Substitutions in a nanobody directed against a DUF2147 protein

The target is a DUF2147 domain-containing protein from bacteria of the Sinorhizobium/Ensifer group, and the sequence used may represent a single domain of it. The site is a surface of beta strands and adjoining loops that mixes hydrophobic, polar and charged side chains. The binder is a nanobody of 123 residues.

Target sequence: MKIVIRRMMMATAVMLLTTGAAHADPIEGDFRTPKTGATAKVAACGASFCMTYTSGAFNGKQFAAFASTGNGKYSGKLIDFTNGGKEYTGKAEIAGSDIKVSGCVMGGLVCKDEIFKRL

Starting nanobody: QVQLQESGGGLVQPGGSLRLSCAASGDTDRISDVGWYRQAPGHQRELVAVKPSRGATYYTESVKGRFTISRDNARKMVYLQMNSLKPEDTAVYYCNAVVFGDDESDFNIYEYWGQGTQVTVSS

Here is the predicted structure of the unmutated complex.
Amino acid sequence: MKIVIRRMMMATAVMLLTTGAAHADPIEGDFRTPKTGATAKVAACGASFCMTYTSGAFNGKQFAAFASTGNGKYSGKLIDFTNGGKEYTGKAEIAGSDIKVSGCVMGGLVCKDEIFKRL
Amino acid sequence: QVQLQESGGGLVQPGGSLRLSCAASGDTDRISDVGWYRQAPGHQRELVAVKPSRGATYYTESVKGRFTISRDNARKMVYLQMNSLKPEDTAVYYCNAVVFGDDESDFNIYEYWGQGTQVTVSS
Repeated sequence: MKIVIRRMMMATAVMLLTTGAAHADPIEGDFRTPKTGATAKVAACGASFCMTYTSGAFNGKQFAAFASTGNGKYSGKLIDFTNGGKEYTGKAEIAGSDIKVSGCVMGGLVCKDEIFKRL
Repeated sequence: QVQLQESGGGLVQPGGSLRLSCAASGDTDRISDVGWYRQAPGHQRELVAVKPSRGATYYTESVKGRFTISRDNARKMVYLQMNSLKPEDTAVYYCNAVVFGDDESDFNIYEYWGQGTQVTVSS
């Protein structure tokens, strides 16, 4: 009665540790706005990216909610607190390390573009 | 500030034409972009045409080839030539102008509106 003991090779399973944290979208971060110099945070908020002032006259107020439309572009609502809380069609685009944020009227055809500088 | 006054509305038969005028007064040199909207009873105000300071003129699909927006800066006038009118064009027509504000905020866009002029296309 010959018992053949096969050496079990312990295969070291290399666990691919994908970190369980969601990958930050390129739009997320902290920025300085160009006109007032106020700071703003862009962060995920459900299926959107919300923009909230973190300093200046409107500190703590959310002024935008954008959804990705692909290719580093985003659209949604944008609020101007100095103009009675007027809602605009909002657009954003990745611009290197910065973002270009646009407030639009006339069906999205007339826009004011602002570069938010990443801090 | 900017004031806008529309005129040239009225009653017209299908296939007819009207020319709407919009007289601007006040800080008219600051007007960058102009447009026309319309509102039929029971409907939301809809964009009809935009003449931006730069780039192509826009028309909503239902008026393309029939309506023409133009602007005379020397006379401070905005026009909407409306040809081949249909009953569906019946609405109050509003002139609209944009001024980009001075830098108190990051998104300072001011819109000015006229009182509207009635266009009625009878059957």

All structures and changes in binding described here are computed rather than measured. Residues are numbered sequentially along each chain, without an antibody numbering scheme. The starting nanobody meets the target mainly through its third complementarity-determining region, CDR3, with further contacts from CDR1 and CDR2. Each variant is compared with the baseline, the best design up to that point.

Y58N is probably neutral for predicted binding to the target. Tyr58, in CDR2 of the binder, rests against the target's Leu109, and the smaller, more polar asparagine still reaches that leucine. The contact apparently does not require an aromatic ring. With no advantage to the substitution, the baseline keeps tyrosine.

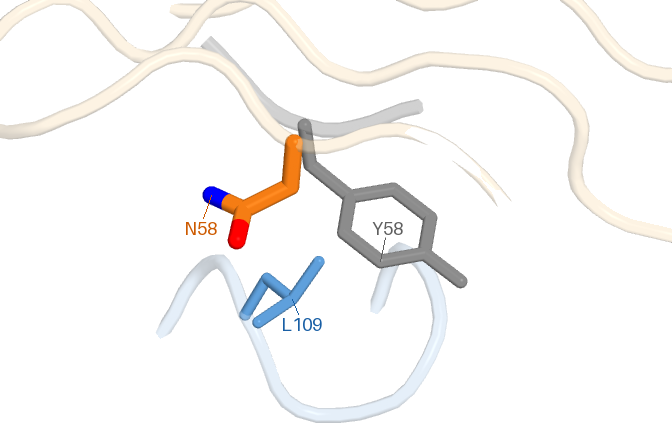
Y58N beside target Leu109, with the old side chain in gray, the new one in orange and the target in blue. Only one of the repeated predictions is pictured each time, with dashes for its possible hydrogen bonds; some don't hold up in repeat predictions, and the text doesn't count them.

With F100L, the binder is expected to be on par with the baseline. The ring of Phe100, in CDR3, lies against target Val110, Cys111 and Lys112, whereas leucine makes no consistent contact with the target. Losing this packing has no evident cost, which suggests that a visible contact need not contribute much to binding. Phe100 is retained.

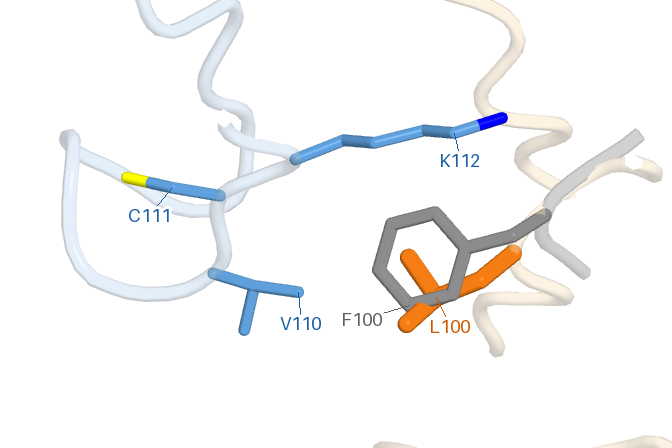
F100L with target Val110, Cys111 and Lys112.

The S105V substitution is predicted to stabilize the complex. Ser105, in CDR3, forms hydrogen bonds with target Asp80 and Thr82. Valine gives these up but stays in contact with Thr82, whose methyl group is a reasonable partner for a nonpolar side chain. Nearby, the backbone of binder Phe107 gains a hydrogen bond to target Glu114, although binder Asp106 also comes close to that like-charged residue. One interpretation is that the serine's hydrogen bonds do little more than replace those it would make with water, and that the loop settles better without them. S105V becomes the baseline.

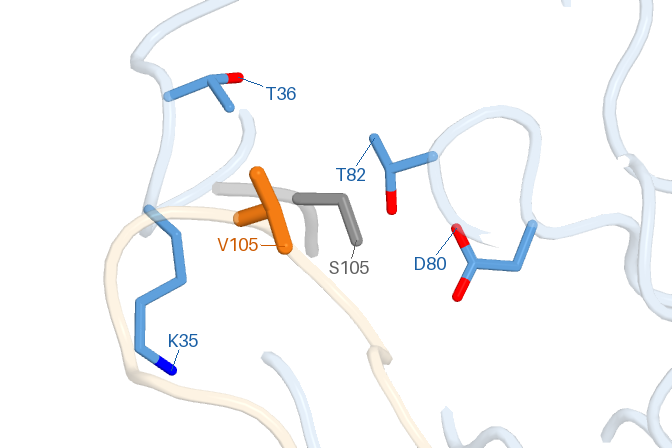
S105V with target Lys35, Thr36, Asp80 and Thr82.

Engineered into this baseline, D103L loosens binding in the model. Asp103, in CDR3, forms a salt bridge with target Lys112. Leucine has no charge to offer the lysine and finds no lasting contact of its own, while binder Phe107 loses its packing against target Tyr88. The missing ion pair is the simplest explanation, and the substitution is discarded.

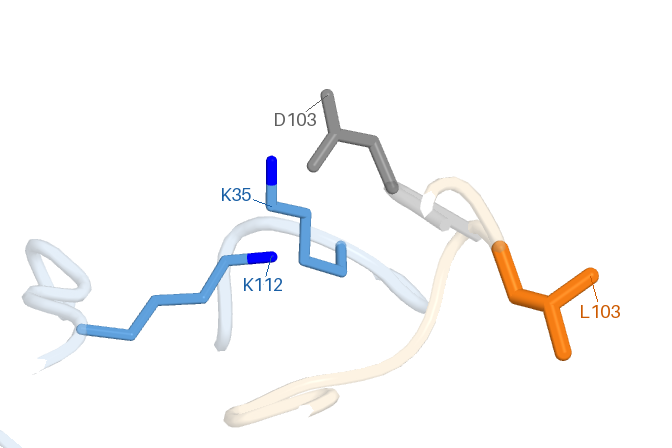
D103L with target Lys35 and Lys112.

E111Y brings a large predicted impairment of binding. Glu111, toward the end of CDR3, lies against target Lys86 and Val105 and forms a salt bridge with the lysine. Tyrosine keeps the contact with target Val105 and reaches Met106, but leaves Lys86 altogether. The backbone hydrogen bond from binder Phe107 to target Tyr88 also disappears. Added hydrophobic contact seems a poor exchange for the charge pair, so Glu111 stays.

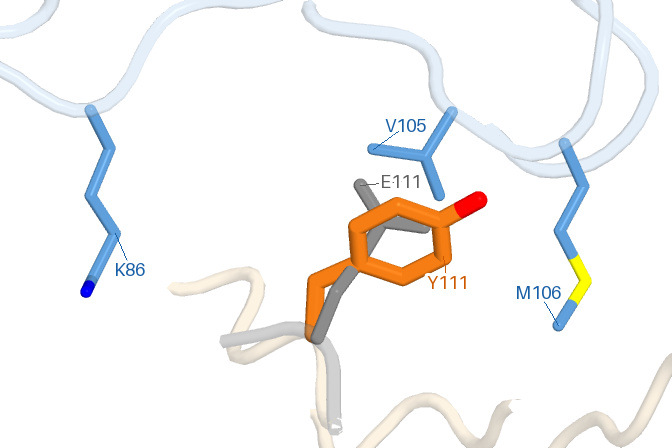
E111Y with target Lys86, Val105 and Met106.

A binder carrying V105A is predicted to bind about as well as the baseline. Alanine touches target Thr82 just as the binder's valine does, so a single methyl group appears sufficient. The backbone hydrogen bond between binder Phe107 and target Glu114 is lost without apparent penalty, making it an unlikely sole cause of the earlier gain. What valine and alanine share, in contrast to serine, is a nonpolar side chain. Valine remains in the baseline.

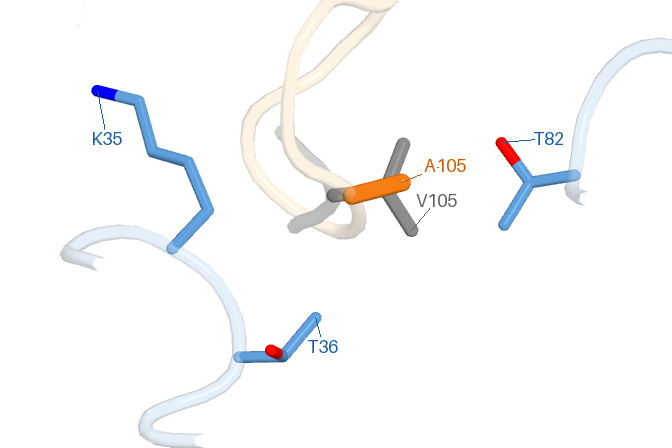
V105A in the binder, with target Lys35, Thr36 and Thr82.

The computed effect of G35Y is a strong destabilization of the complex. Gly35, at the end of the binder's CDR1, only grazes target Met106. With tyrosine there, the model cannot place the nanobody on the target with confidence, so no new contacts can be described. Glycine has no side chain, and a large ring may crowd either the methionine or the binder's own neighboring residues. The glycine is kept.

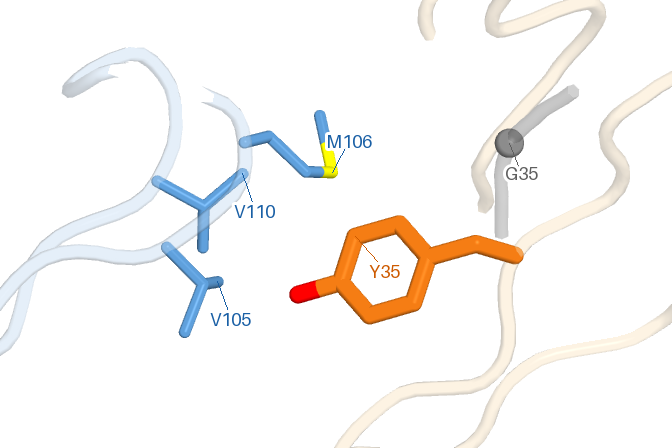
G35Y with target Val105, Met106 and Val110.

Introducing D103Y weakens predicted binding. As with leucine, the salt bridge to target Lys112 is lost, and the new side chain has no stable partner on the target. Binder Val98 also parts from target Val110, and binder Phe107 loses both its packing and its backbone hydrogen bond with target Tyr88. An aromatic ring appears to be no replacement for the carboxylate, and the variant is set aside.

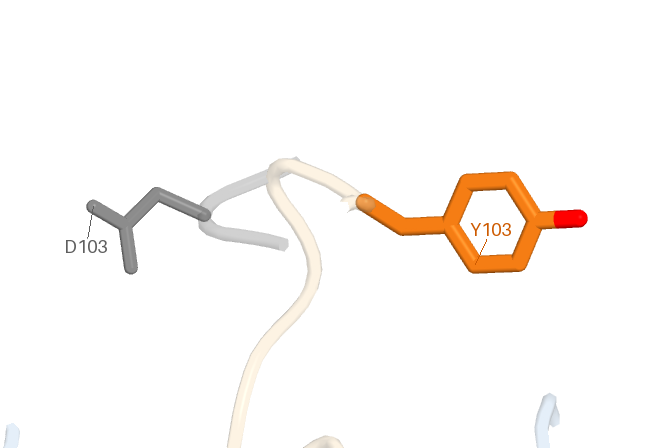
D103Y, with the old binder superimposed on the new pose and no target residue close enough to be drawn.

For F107L, the prediction is a severe impairment. Phe107, in CDR3, nestles among target Leu78, Tyr88, Val101, Ser102, Glu114 and Phe116, with backbone hydrogen bonds to Tyr88 and Glu114. Leucine abandons this largely hydrophobic patch and lies instead against target Pro34 and Lys35. Its neighbors suffer too: binder Val105 leaves target Thr82, and binder Asp106 loses its hydrogen bonds to target Thr33 and the Lys35 backbone. A new backbone hydrogen bond from binder Gly101 to target Lys112 does not compensate. The broad, flat ring probably anchors this stretch of the loop, and it is retained. The same chemical exchange that is tolerated at position 100 is thus very costly here.

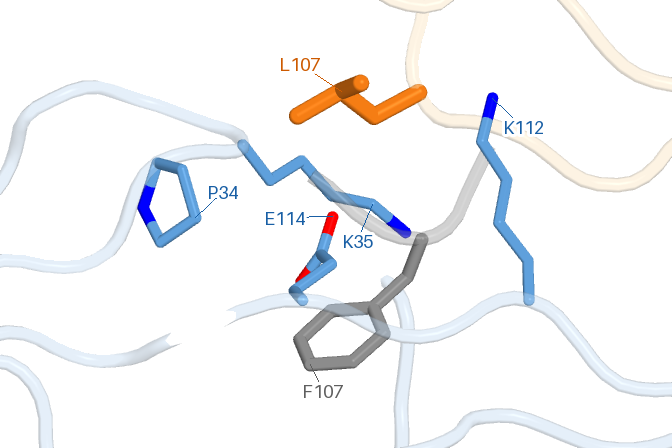
F107L with target Pro34, Lys35, Lys112 and Glu114, the old binder being superimposed on the new pose.

The D103N variant is expected to be a poorer binder than the baseline. Asparagine has nearly the shape of aspartate but lacks its charge, and it leans against target Lys35 instead of pairing with Lys112. Binder Gly101 gains a backbone hydrogen bond to target Lys112, while packing is lost between binder Phe107 and target Tyr88 and between binder Glu111 and target Lys86. Since even this close mimic falls short, the charge itself seems to matter. Asp103 stays.

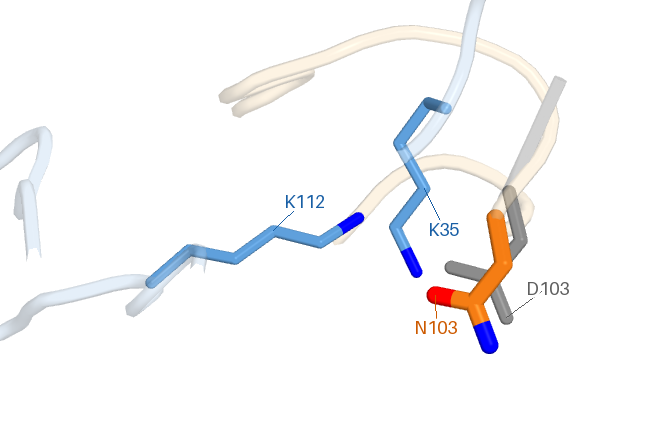
D103N with target Lys35 and Lys112.

A97W destabilizes the modelled complex. Ala97, at the base of CDR3, has only a glancing contact with target Met106, and tryptophan establishes no reliable contact despite its size. Binder Val98 shifts from target Val110 to target Val105, and binder Phe107 loses its backbone hydrogen bond to target Tyr88. The added bulk may displace the loop without supplying useful surface. Alanine is kept.

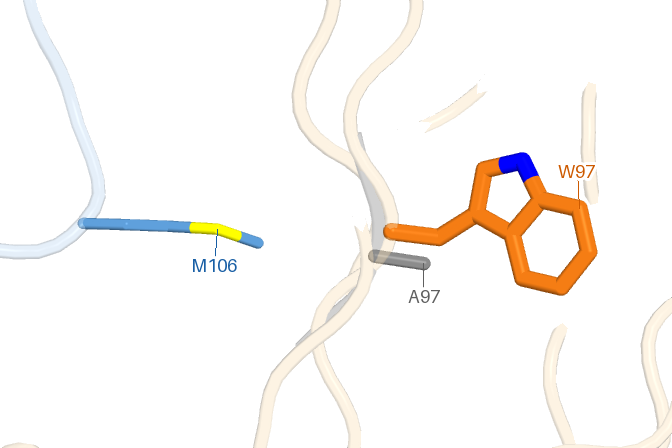
A97W beside target Met106.

Placed in the baseline, N96I is predicted to loosen binding. Asn96, also at the base of CDR3, touches target Met106, and so does isoleucine. Binder Tyr37 joins that contact, while binder Phe107 loses its backbone hydrogen bond to target Glu114. A hydrophobic residue might seem the natural partner for methionine, and the contacts do not clearly explain why it fares worse. The substitution is not adopted.

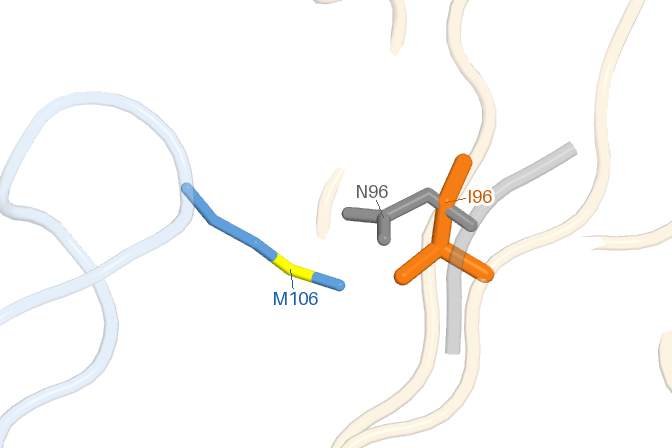
N96I beside target Met106.

N96F amounts to a major impairment in predicted binding. Phenylalanine likewise preserves the contact with target Met106. Binder Gly101 gains a backbone hydrogen bond to target Lys112, and the one from binder Phe107 to target Glu114 is again lost. These changes hardly account for so large an effect. Taken with isoleucine, the result suggests that position 96 prefers a compact polar residue and tolerates hydrophobic ones less as they grow. Asn96 remains.

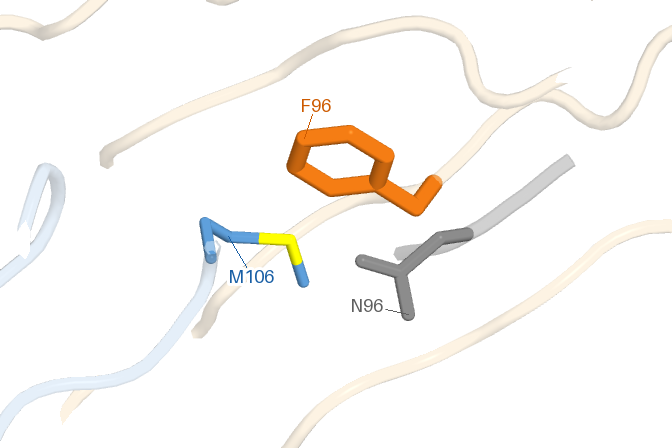
N96F beside target Met106.

With D103V, the nanobody is likely to bind less well than the baseline, according to the model. Valine merely brushes target Lys35 and cannot form the salt bridge to Lys112, and binder Phe107 loses its backbone hydrogen bond to target Glu114. Aliphatic, aromatic and neutral polar replacements have now all fallen short, with the missing negative charge as their common feature. The aspartate is kept.

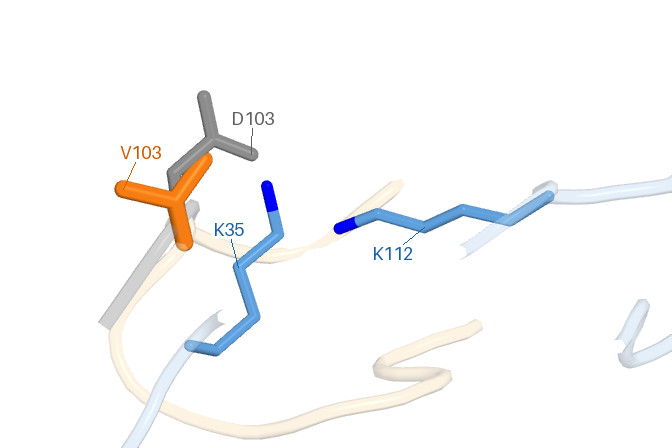
D103V with target Lys35 and Lys112.

The predicted outcome of F100Y is a less stable complex. Tyrosine retains the contact that phenylalanine makes with target Lys112 but loses those with Val110 and Cys111. Lost packing alone is an inadequate explanation, because leucine gives up more at no cost. The added hydroxyl may instead be hard to accommodate beside this mostly nonpolar surface. The baseline keeps Phe100.

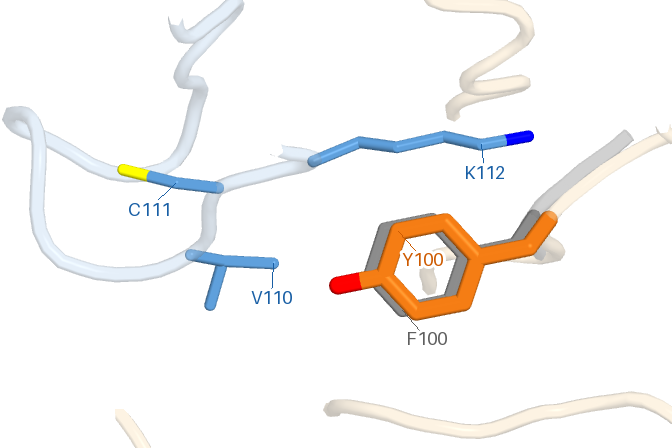
F100Y with target Val110, Cys111 and Lys112.

Engineered into the baseline, D106E tightens predicted binding. Asp106, in CDR3, forms hydrogen bonds to target Thr33 and the backbone of Lys35, but sits close to the negative charge of target Glu114. Glutamate, longer by one methylene group, keeps those bonds, adds others to the side chain and backbone of target Thr36, and lies along the target from Thr33 to Thr36. It still touches Glu114, but the close approach of like charges is gone. Elsewhere, binder Val105 gains contact with target Thr36, binder Phe107 reaches target Gly103, and the backbone of binder Asn108 bonds to target Asp80, although Phe107 loses its backbone bond to target Tyr88. The extra reach probably seats the carboxylate better in the target loop while easing repulsion. D106E is carried forward.

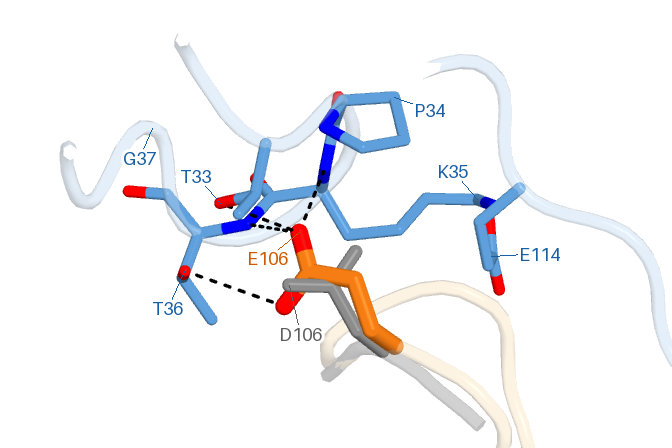
D106E with target Thr33, Pro34, Lys35, Thr36, Gly37 and Glu114.

The best design overall is S105V/D106E. It is predicted to bind far better than the starting nanobody, and its interface is modelled with confidence.

Final nanobody: QVQLQESGGGLVQPGGSLRLSCAASGDTDRISDVGWYRQAPGHQRELVAVKPSRGATYYTESVKGRFTISRDNARKMVYLQMNSLKPEDTAVYYCNAVVFGDDEVEFNIYEYWGQGTQVTVSS

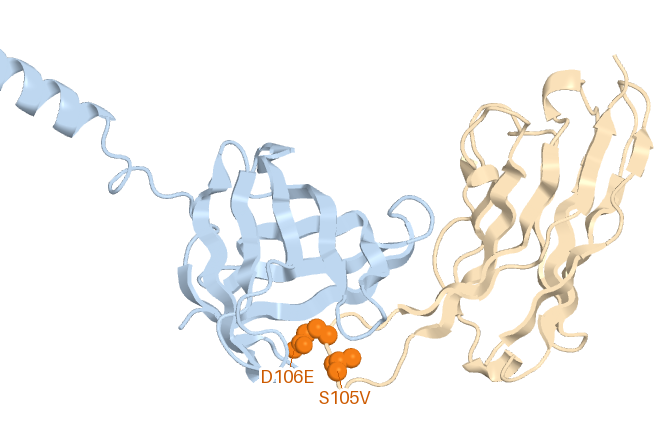
The final complex, with the target in pale blue, the binder in pale orange and the side chains changed by S105V/D106E as orange spheres.

For this target, the predictions favor a CDR3 anchored by Phe107 in the patch around target Leu78, Tyr88, Val101 and Phe116, and supported by acidic residues: Asp103 for target Lys112, Glu111 for target Lys86, and Glu106 to reach the target loop at Thr33 to Thr36. Binder position 105 does best with a small nonpolar side chain, valine or alanine, against target Thr82. Position 58 accepts asparagine as well as tyrosine, and position 100 accepts leucine as well as phenylalanine, though tyrosine there is disfavored. Near target Met106, the predictions favor keeping the binder's compact Gly35, Asn96 and Ala97. The changes to avoid are adding hydrophobic bulk at those positions, removing either salt bridge, and exchanging the ring of Phe107 for leucine.